Changing a minibinder against ribosomal protein bL25

An arginine sits beside a proline on a helix of the target, large ribosomal subunit protein bL25 from Spirochaetota, offering a binder both a positive charge and hydrogen-bond donors. The rest of the site spreads over strands bearing tyrosines, a histidine and aspartates, and loops with further arginines.

Target sequence: MEQLTLKAEKRTAGENQTPRKLLKSNRIPGVLYNRKENFCIVIDRNNFEPVFKQAGTSHIFNLLLDNEPKKAFVKDYYIHPVSRQINHLDLYLVNENEPVTISIAVKTVNTPAGVKMGGVLEHFAWQIKVRCLPADIPETVEIDIGHLNIGEDIFVRDIKLKENVTIIDNPDKIIVGVVGATKEDEPKPAEVQAAETAGQPAAETAQKDDAKETKKEDKKEVKKETKKEKK

Starting binder, 74 residues: GNLNLEFPIEPDYYVYIEGGKLYAETDDREIELEYTEEFLERFNKYYESVEEPDPEKMRELARKALEELLEENQ

The two are predicted to dock like this:
């Protein structure tokens, strides 16, 4: 199996190896660090791009620091707003015997039942933070959302991972959910009151309601008291 | 200890630690910051209080150090 390898050189921050000089020579300044060690480094931009395309922030790669082999991953990066290029890297130096905290992508599978009934799937978070040994880092996390109905969410606490992987995000953080169509988009009688309760009903729903907004008050919108809330 | 770290701070600063001192690089010059000992004490306190230092938190500390310097030199 081909492993990703990135060459880096230690540098002394300052007059001769300042970030601006490095960037002008097509090299990216950065730091390589963990709790015990830290170094300012420099990496050739052309060599970095293929590694980052494959690894992103979620995979460990081999790092040759002045030809000494290390393991690292991209912990963070800085994109300059004008040039839109990565202008600084924070690489985390991995020790195979110590846990690391890394963000991994969450992938949903199946179509929610609520979407089949007219709801809209909303993604509130695309990654979760986990803590585990480097060897136990999952490539992605898949969540089956086929059972979700309108008004239901998946929280971080609902995600199951192997015993060796600990989720360290807020367990009450919402990952995905199915919401009803907005009432402004669909003044349909199928409002229920449902549920949300928002209370209420009535307008619930919103029925019936070939009335417009204009209206209420002249115009209209009535419904809104139907609410429901919440909650 | 002997920290060697670097923080990009908007709009165009790099704040870095070298040789036990704190510096800021702007366009074409490097400025030694006078609050080096206070910043390093606060930064080391954070660094020692966590098992895994967070880059956003470290940059926040560096940004605050730069802002404090700019305000006190008014």
């Amino acid at each position: 199996m081909e492993q990703l390898t990135l060459k880096a050189e230690k540098r002394t921050a300052g007059e001769n190896q300042t970030p601006r000089k490095l960037l002008k020579s097509n090299r990216i300044p950065g730091v390589l660090y963990n709790r015990k060690e830290n170094f300012c480094i420099v990496i050739d931009r052309n060599n970095f791009e293929p590694v980052f395309k494959q690894a992103g922030t979620s995979h460990i790669f081999n790092l040759l620091l002045d030809n000494e082999p290390k393991k690292a991953f991209v912990k963070d990066y800085y994109i300059h707003p004008v040039s839109r290029q990565i202008n600084h890297l924070d690489l985390y130096l991995v020790n195979e015997n110590e846990p690391v905290t890394i963000s991994i992508a969450v992938k949903t599978v199946n179509t929610p039942a609520g979407v089949k009934m007219g709801g809209v799937l909303e993604h509130f978070a695309w990654q979760i933070k986990v803590r585990c040994l480097p060897a136990d880092i999952p490539e992605t996390v898949e969540i089956d959302i086929g059972h979700l109905n309108i008004g239901e969410d998946i929280f971080v606490r609902d995600i199951k991972l192997k015993e060796n992987v600990t989720i360290i995000d807020n367990p009450d953080k919402i990952i995905v959910g199915v919401v009803g169509a907005t009432k402004e988009d669909e003044p349909k009688p199928a409002e229920v009151q449902a549920a949300e309760t928002a209370g209420q009903p009535a307008a619930e729903t919103a029925q019936k309601d070939d009335a417009k907004e204009t209206k209420k008050e002249d115009k209209k919108e009535v419904k809104k008291e139907t609410k429901k809330e919440k909650k | 200890g002997n920290l060697n770290l670097e923080f990009p701070i908007e709009p165009d600063y790099y704040v870095y630690i070298e040789g036990g001192k704190l510096y800021a690089e702007t366009d074409d010059r490097e400025i030694e910051l006078e609050y080096t000992e206070e910043f390093l004490e606060r930064f080391n306190k954070y660094y020692e209080s966590v098992e895994e230092p967070d880059p956003e938190k470290m940059r926040e500390l560096a940004r605050k150090a730069l802002e404090e310097l700019l305000e006190e030199n008014q």

All structures and binding changes here were predicted by computation, not observed in experiments. Each mutant was made from, and compared with, the baseline, meaning the best design up to that point.

Annotation for N4A with E18I: predicted to be strongly affinity-reducing. Binder loop position 4 kept its backbone hydrogen bond to target Asn38, while position 18, on strand 2, shifted from target Thr12 to Ala13. Although both changes removed polar groups, new contacts appeared elsewhere, and the interface did not explain so large a loss. The baseline stayed.

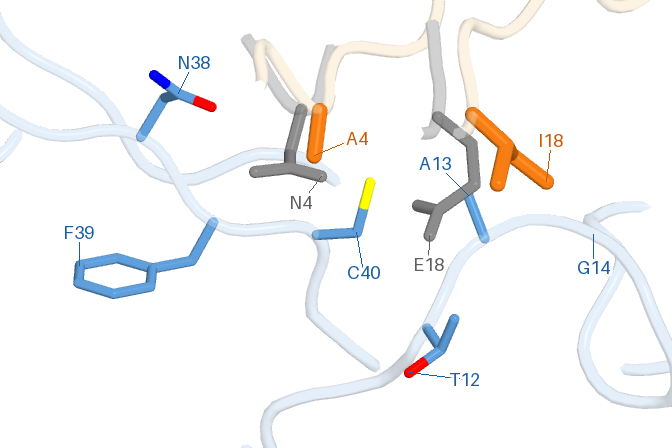
N4A and E18I near target Thr12, Ala13 and Asn38, with old side chains gray, new ones orange and target residues blue. Here and below, any dashes link polar atoms that lie close in one sampled model; the description keeps to bonds found in a majority of the models.

P8R with E51A was expected to strengthen the complex. On binder strand 1, Arg8 lay against target Tyr78 and His88 as proline had, and added a hydrogen bond to Tyr78 that proline could not donate. In a binder loop, Ala51 gave up a salt bridge to target Arg131. The new bond plausibly helped, though neither change was tested alone. Both entered the baseline.

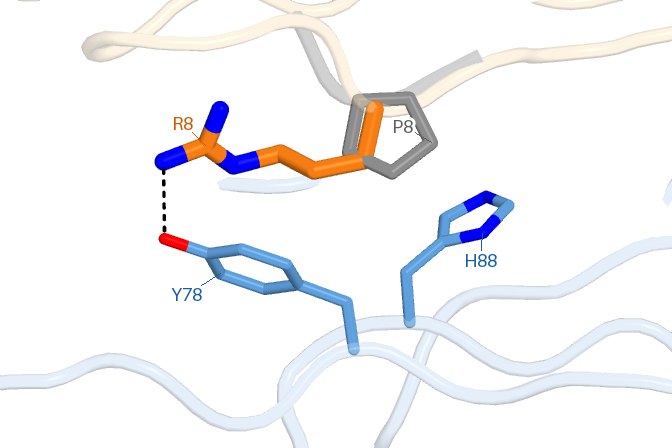
P8R beside target Tyr78 and His88.

For E6L with A62M, the computed call was no real difference. On binder strand 1, Glu6 had formed a salt bridge with target Arg11; leucine instead rested against target Arg11 and Cys40, hydrogen-bonding to His88 through its backbone. Binder position 62, on helix 2, had no lasting contact either way. Gains and losses elsewhere may have cancelled, and neither change was kept.

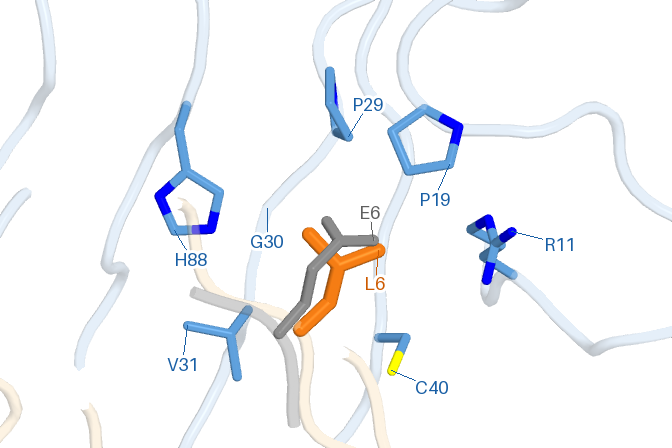
E6L among target Arg11, Pro19, Cys40 and His88.

D12E with E52Q was annotated as sharply reducing predicted affinity. Both lay in binder loops. Glu12 lost the backbone hydrogen bond that aspartate had made to target Arg20. Gln52 still touched target Tyr92, Val100 and Thr101 but, being neutral, lost the salt bridges to Lys75 and Arg131. Poorer pairing with these basic residues probably hurt, and the mutant was dropped.

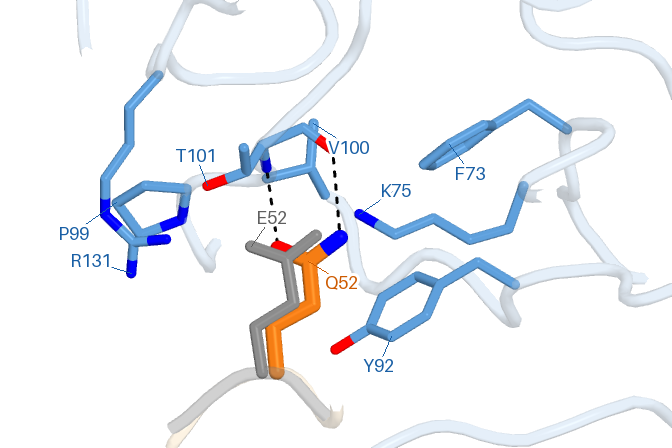
E52Q with target Lys75, Tyr92, Thr101 and Arg131.

Y13Q, D27Q and Y47E together were expected to weaken the complex greatly. In the baseline, binder Tyr13 grazed target Arg20, binder Asp27 paired with that arginine's charge, and binder Tyr47 engaged target Asn34 and Arg35. The mutant could not be placed reliably, so losing those contacts was only a possible cause. It was set aside.

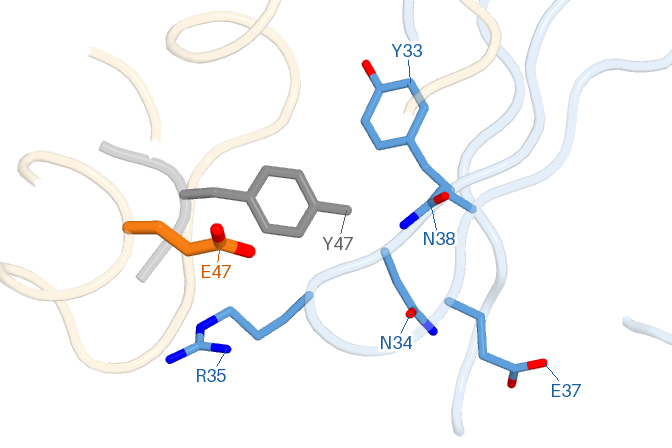
Y47E near target Asn34 and Arg35, with the mutant laid onto the earlier design's pose.

The predicted call on D12N with D27G was much worse. Both binder loop aspartates had engaged target Arg20. Asn12 held no persistent contact, and Gly27 offered a backbone hydrogen bond in place of a salt bridge. This suggested that the arginine favored acidic partners, and both aspartates were retained.

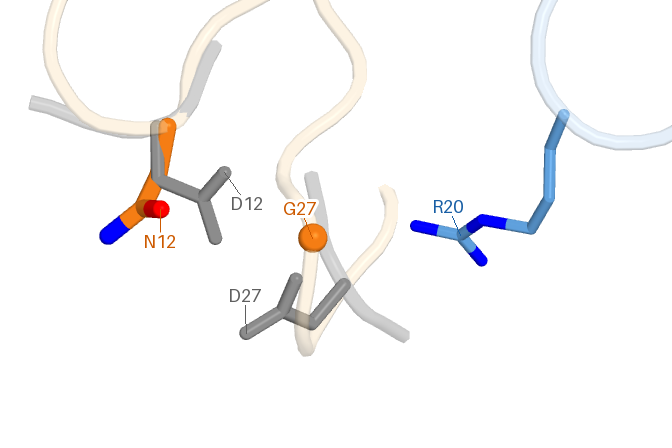
D27G and D12N around target Arg20, with the old binder laid onto the new pose.

Annotation for E6L with Y47L: predicted to be affinity-enhancing. Binder Leu6 traded its predecessor's salt bridge for nonpolar contact with target Arg11 and Pro29. On binder helix 1, Leu47 lost tyrosine's hydrogen bonds to target Asn34 and Arg35 and only skimmed that loop. Binder Asn4 gained a backbone pairing with target Phe39, and binder Phe7 met target Val31. Those gains had also appeared in the neutral E6L and A62M mutant, hinting that Y47L mattered, though its contacts did not show why. This became the baseline.

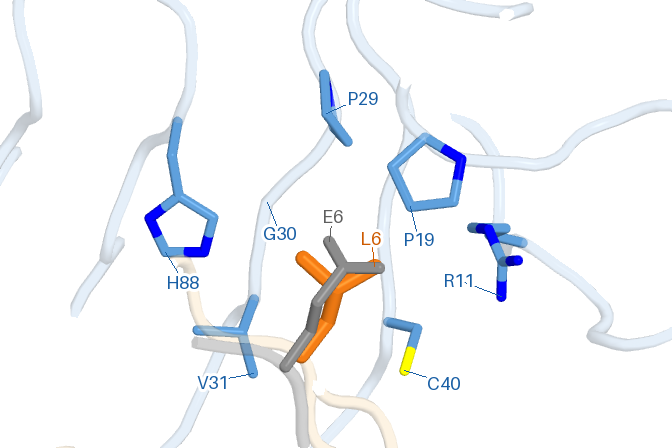
E6L with target Arg11, Pro29, Val31 and His88.

R8P with A51E was expected to loosen the complex severely. This reversal restored the salt bridge from binder position 51 to target Arg131 but removed the hydrogen bond from position 8 to target Tyr78. The binder also lost its backbone pairing with target Phe39, and its Phe7 left target Val31. Apparently the bridge could not make up for a less settled strand 1, so the binder kept Arg8 and Ala51.

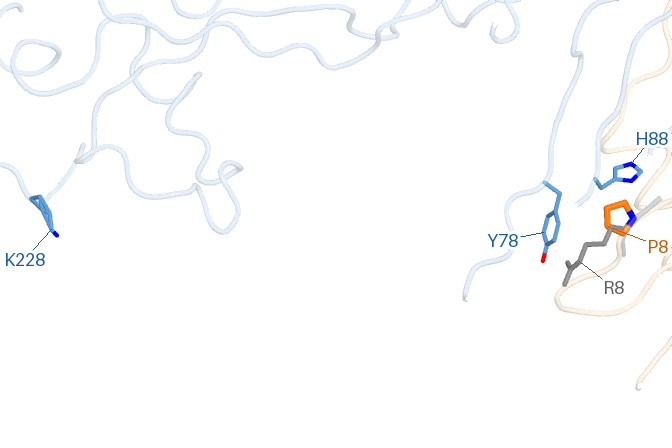
R8P next to target Tyr78 and His88.

For R8Y with E25K, the modelled call was far worse. No dependable binding arrangement emerged. Binder Glu25, on strand 3, had contacted target Thr18, Pro19 and Arg20, where lysine might be repelled, while tyrosine might not reproduce binder Arg8's bond to target Tyr78. The baseline held.

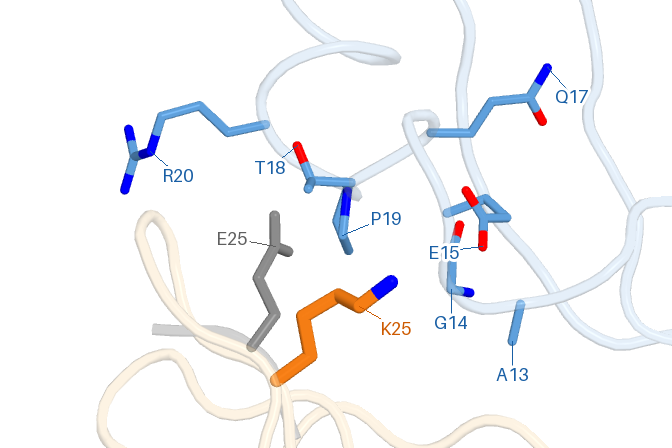
E25K near target Thr18, Pro19 and Arg20.

F7S with E25Q was annotated as greatly lowering computed affinity. Binder Phe7 had nestled against target Val31 and Tyr33, a nonpolar patch that small, polar serine would cover poorly, and Gln25 removed a negative charge near target Arg20. With the mutant's placement uncertain, both explanations remained inferences. Neither change survived.

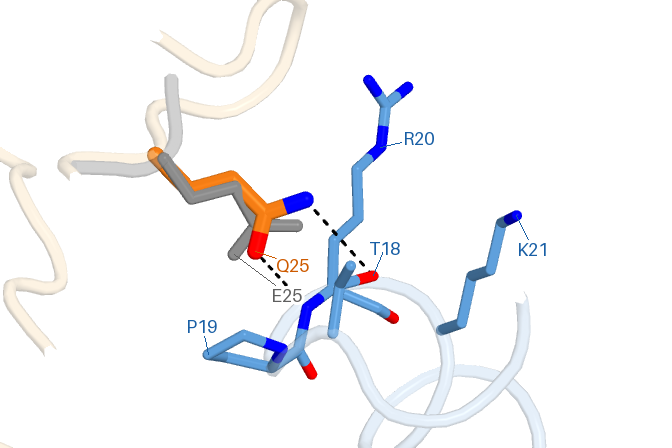
E25Q alongside target Thr18, Pro19, Arg20 and Lys21.

D12E, L47V and E52F were expected to leave the complex much weaker. Binder Asp12 had formed a salt bridge with target Arg20, and binder Glu52 with target Lys75 and Arg131, whereas binder Leu47 was peripheral. Phenylalanine could not replace those charge pairs, and the longer Glu12 may have fitted poorly, but no trustworthy structure confirmed either idea. All three were discarded.

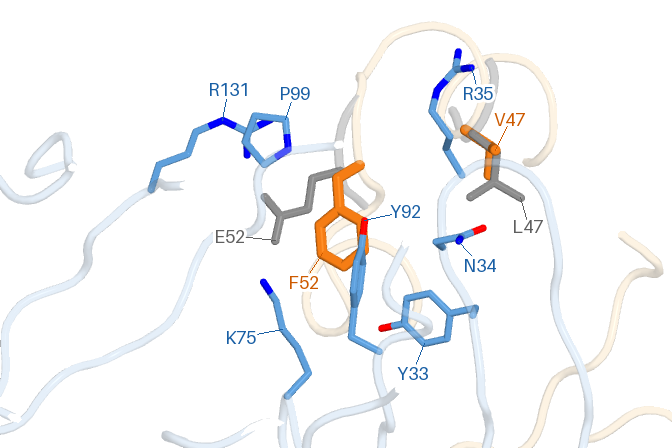
E52F and L47V near target Arg35, Lys75 and Arg131, with the mutant overlaid on the earlier design's pose.

The computed call on E18Q, L40K and A62M was better. Binder Glu18 had formed a salt bridge with target Arg11 and contacted Ala13. Glutamine, whose amide both donates and accepts hydrogen bonds, instead bonded to target Arg11's backbone and side chain and leaned on Thr12. Binder helix positions 40 and 62 made no sustained target contact before or after. Gln18 offered the most visible explanation, but indirect effects of the others could not be excluded. All three joined the baseline.

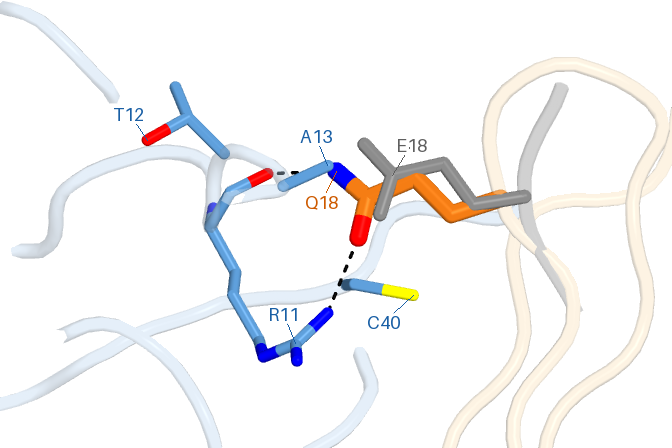
E18Q beside target Arg11, Thr12 and Ala13.

Annotation for E10L, E48Y and V50I: predicted to be heavily affinity-reducing. Binder Glu10 had only brushed target Tyr78, while binder Glu48 and Val50 bonded to target Arg35 through their backbones. Such bonds can outlast a side-chain swap, so the old contacts did not explain the result, and the mutant had no reliable placement. It was not carried forward.

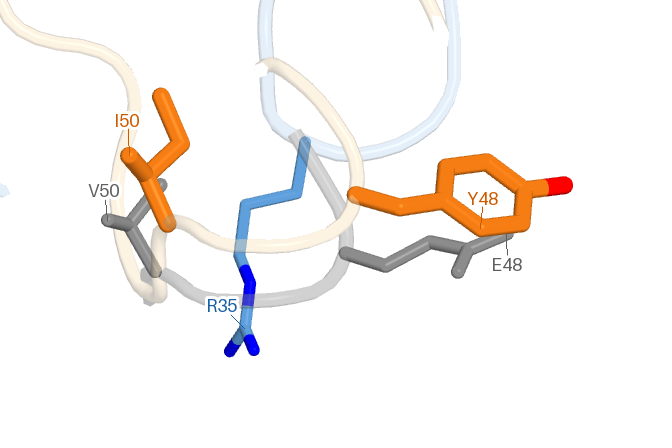
E48Y and V50I around target Arg35.

N4G, E25Q and E52L were expected to weaken binding drastically. Binder Asn4 had engaged target Asn38 and Phe39, and glycine may have made that segment too flexible. The other changes removed acids that paired with target Arg20, Lys75 and Arg131. The modelled complex was too uncertain to show new contacts, and the baseline stood.

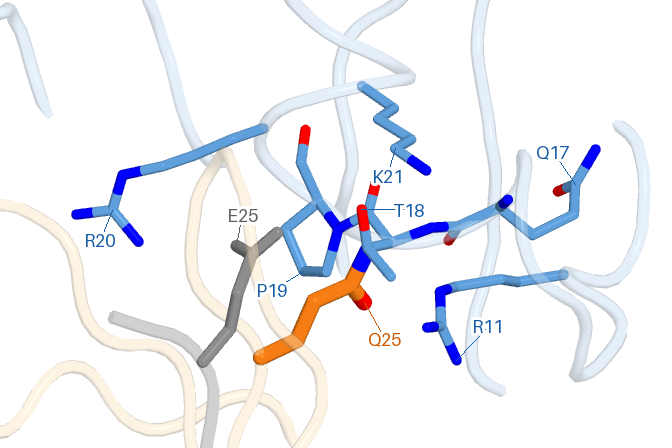
E25Q near target Thr18, Pro19 and Arg20, with the mutant superimposed on the earlier design's pose.

For F7A, D12Q and A51R, the predicted call was far worse. Binder Ala7 no longer reached target Val31 and Tyr33, binder Gln12 lost aspartate's bonds to target Arg20, and binder Arg51 brought a positive charge close to target Arg131. Lost packing, lost attraction and repulsion could each have contributed. The mutant was rejected.

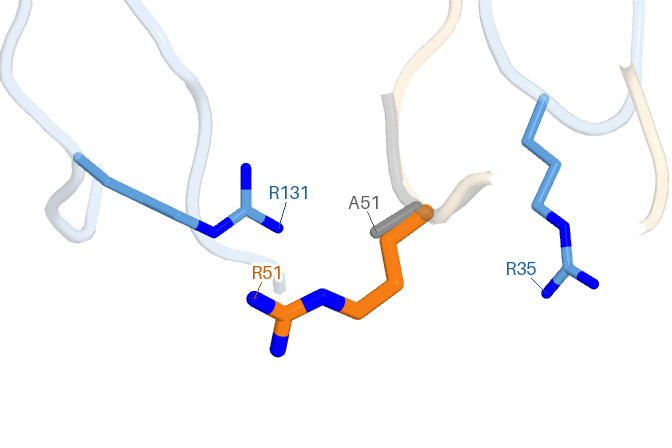
A51R with target Arg35 and Arg131.

The best design carried E6L, P8R, E18Q, L40K, Y47L, E51A and A62M. It was predicted to bind far better than the start, with a confidently modelled interface.

Final sequence: GNLNLLFRIEPDYYVYIQGGKLYAETDDREIELEYTEEFKERFNKYLESVAEPDPEKMRELMRKALEELLEENQ

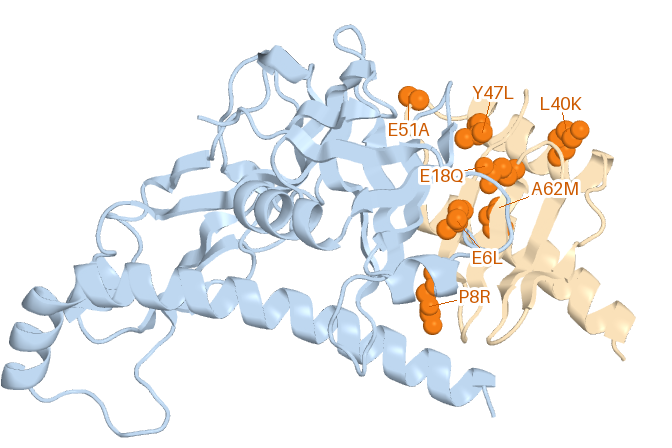
The whole final complex, with the target pale blue, the binder pale orange and side chains differing from the start as orange spheres.

Because changes always came in groups, preferences at single positions remained inferences. Along binder strand 1, the predictions favored an aromatic Phe7 against target Val31 and Tyr33 and a hydrogen-bonding Arg8 at target Tyr78, and accepted a nonpolar Leu6. On strand 2, the favored binder placed Tyr14 and Tyr16 against target Pro19 and the amide of Gln18 at target Arg11. Complementary charges carried much of the rest: binder Asp12 and Glu25 at target Arg20, binder Glu52 at target Lys75 and Arg131, and binder Arg59, never varied, at target Asp76 and Asp90.

Salt bridges from binder positions 6, 18 and 51 appeared dispensable, as did the ring at 47. The predictions disfavored mutants that shrank binder Phe7, replaced Arg8, put a positive charge at 51, or disturbed the acids at 12, 25, 27 and 52.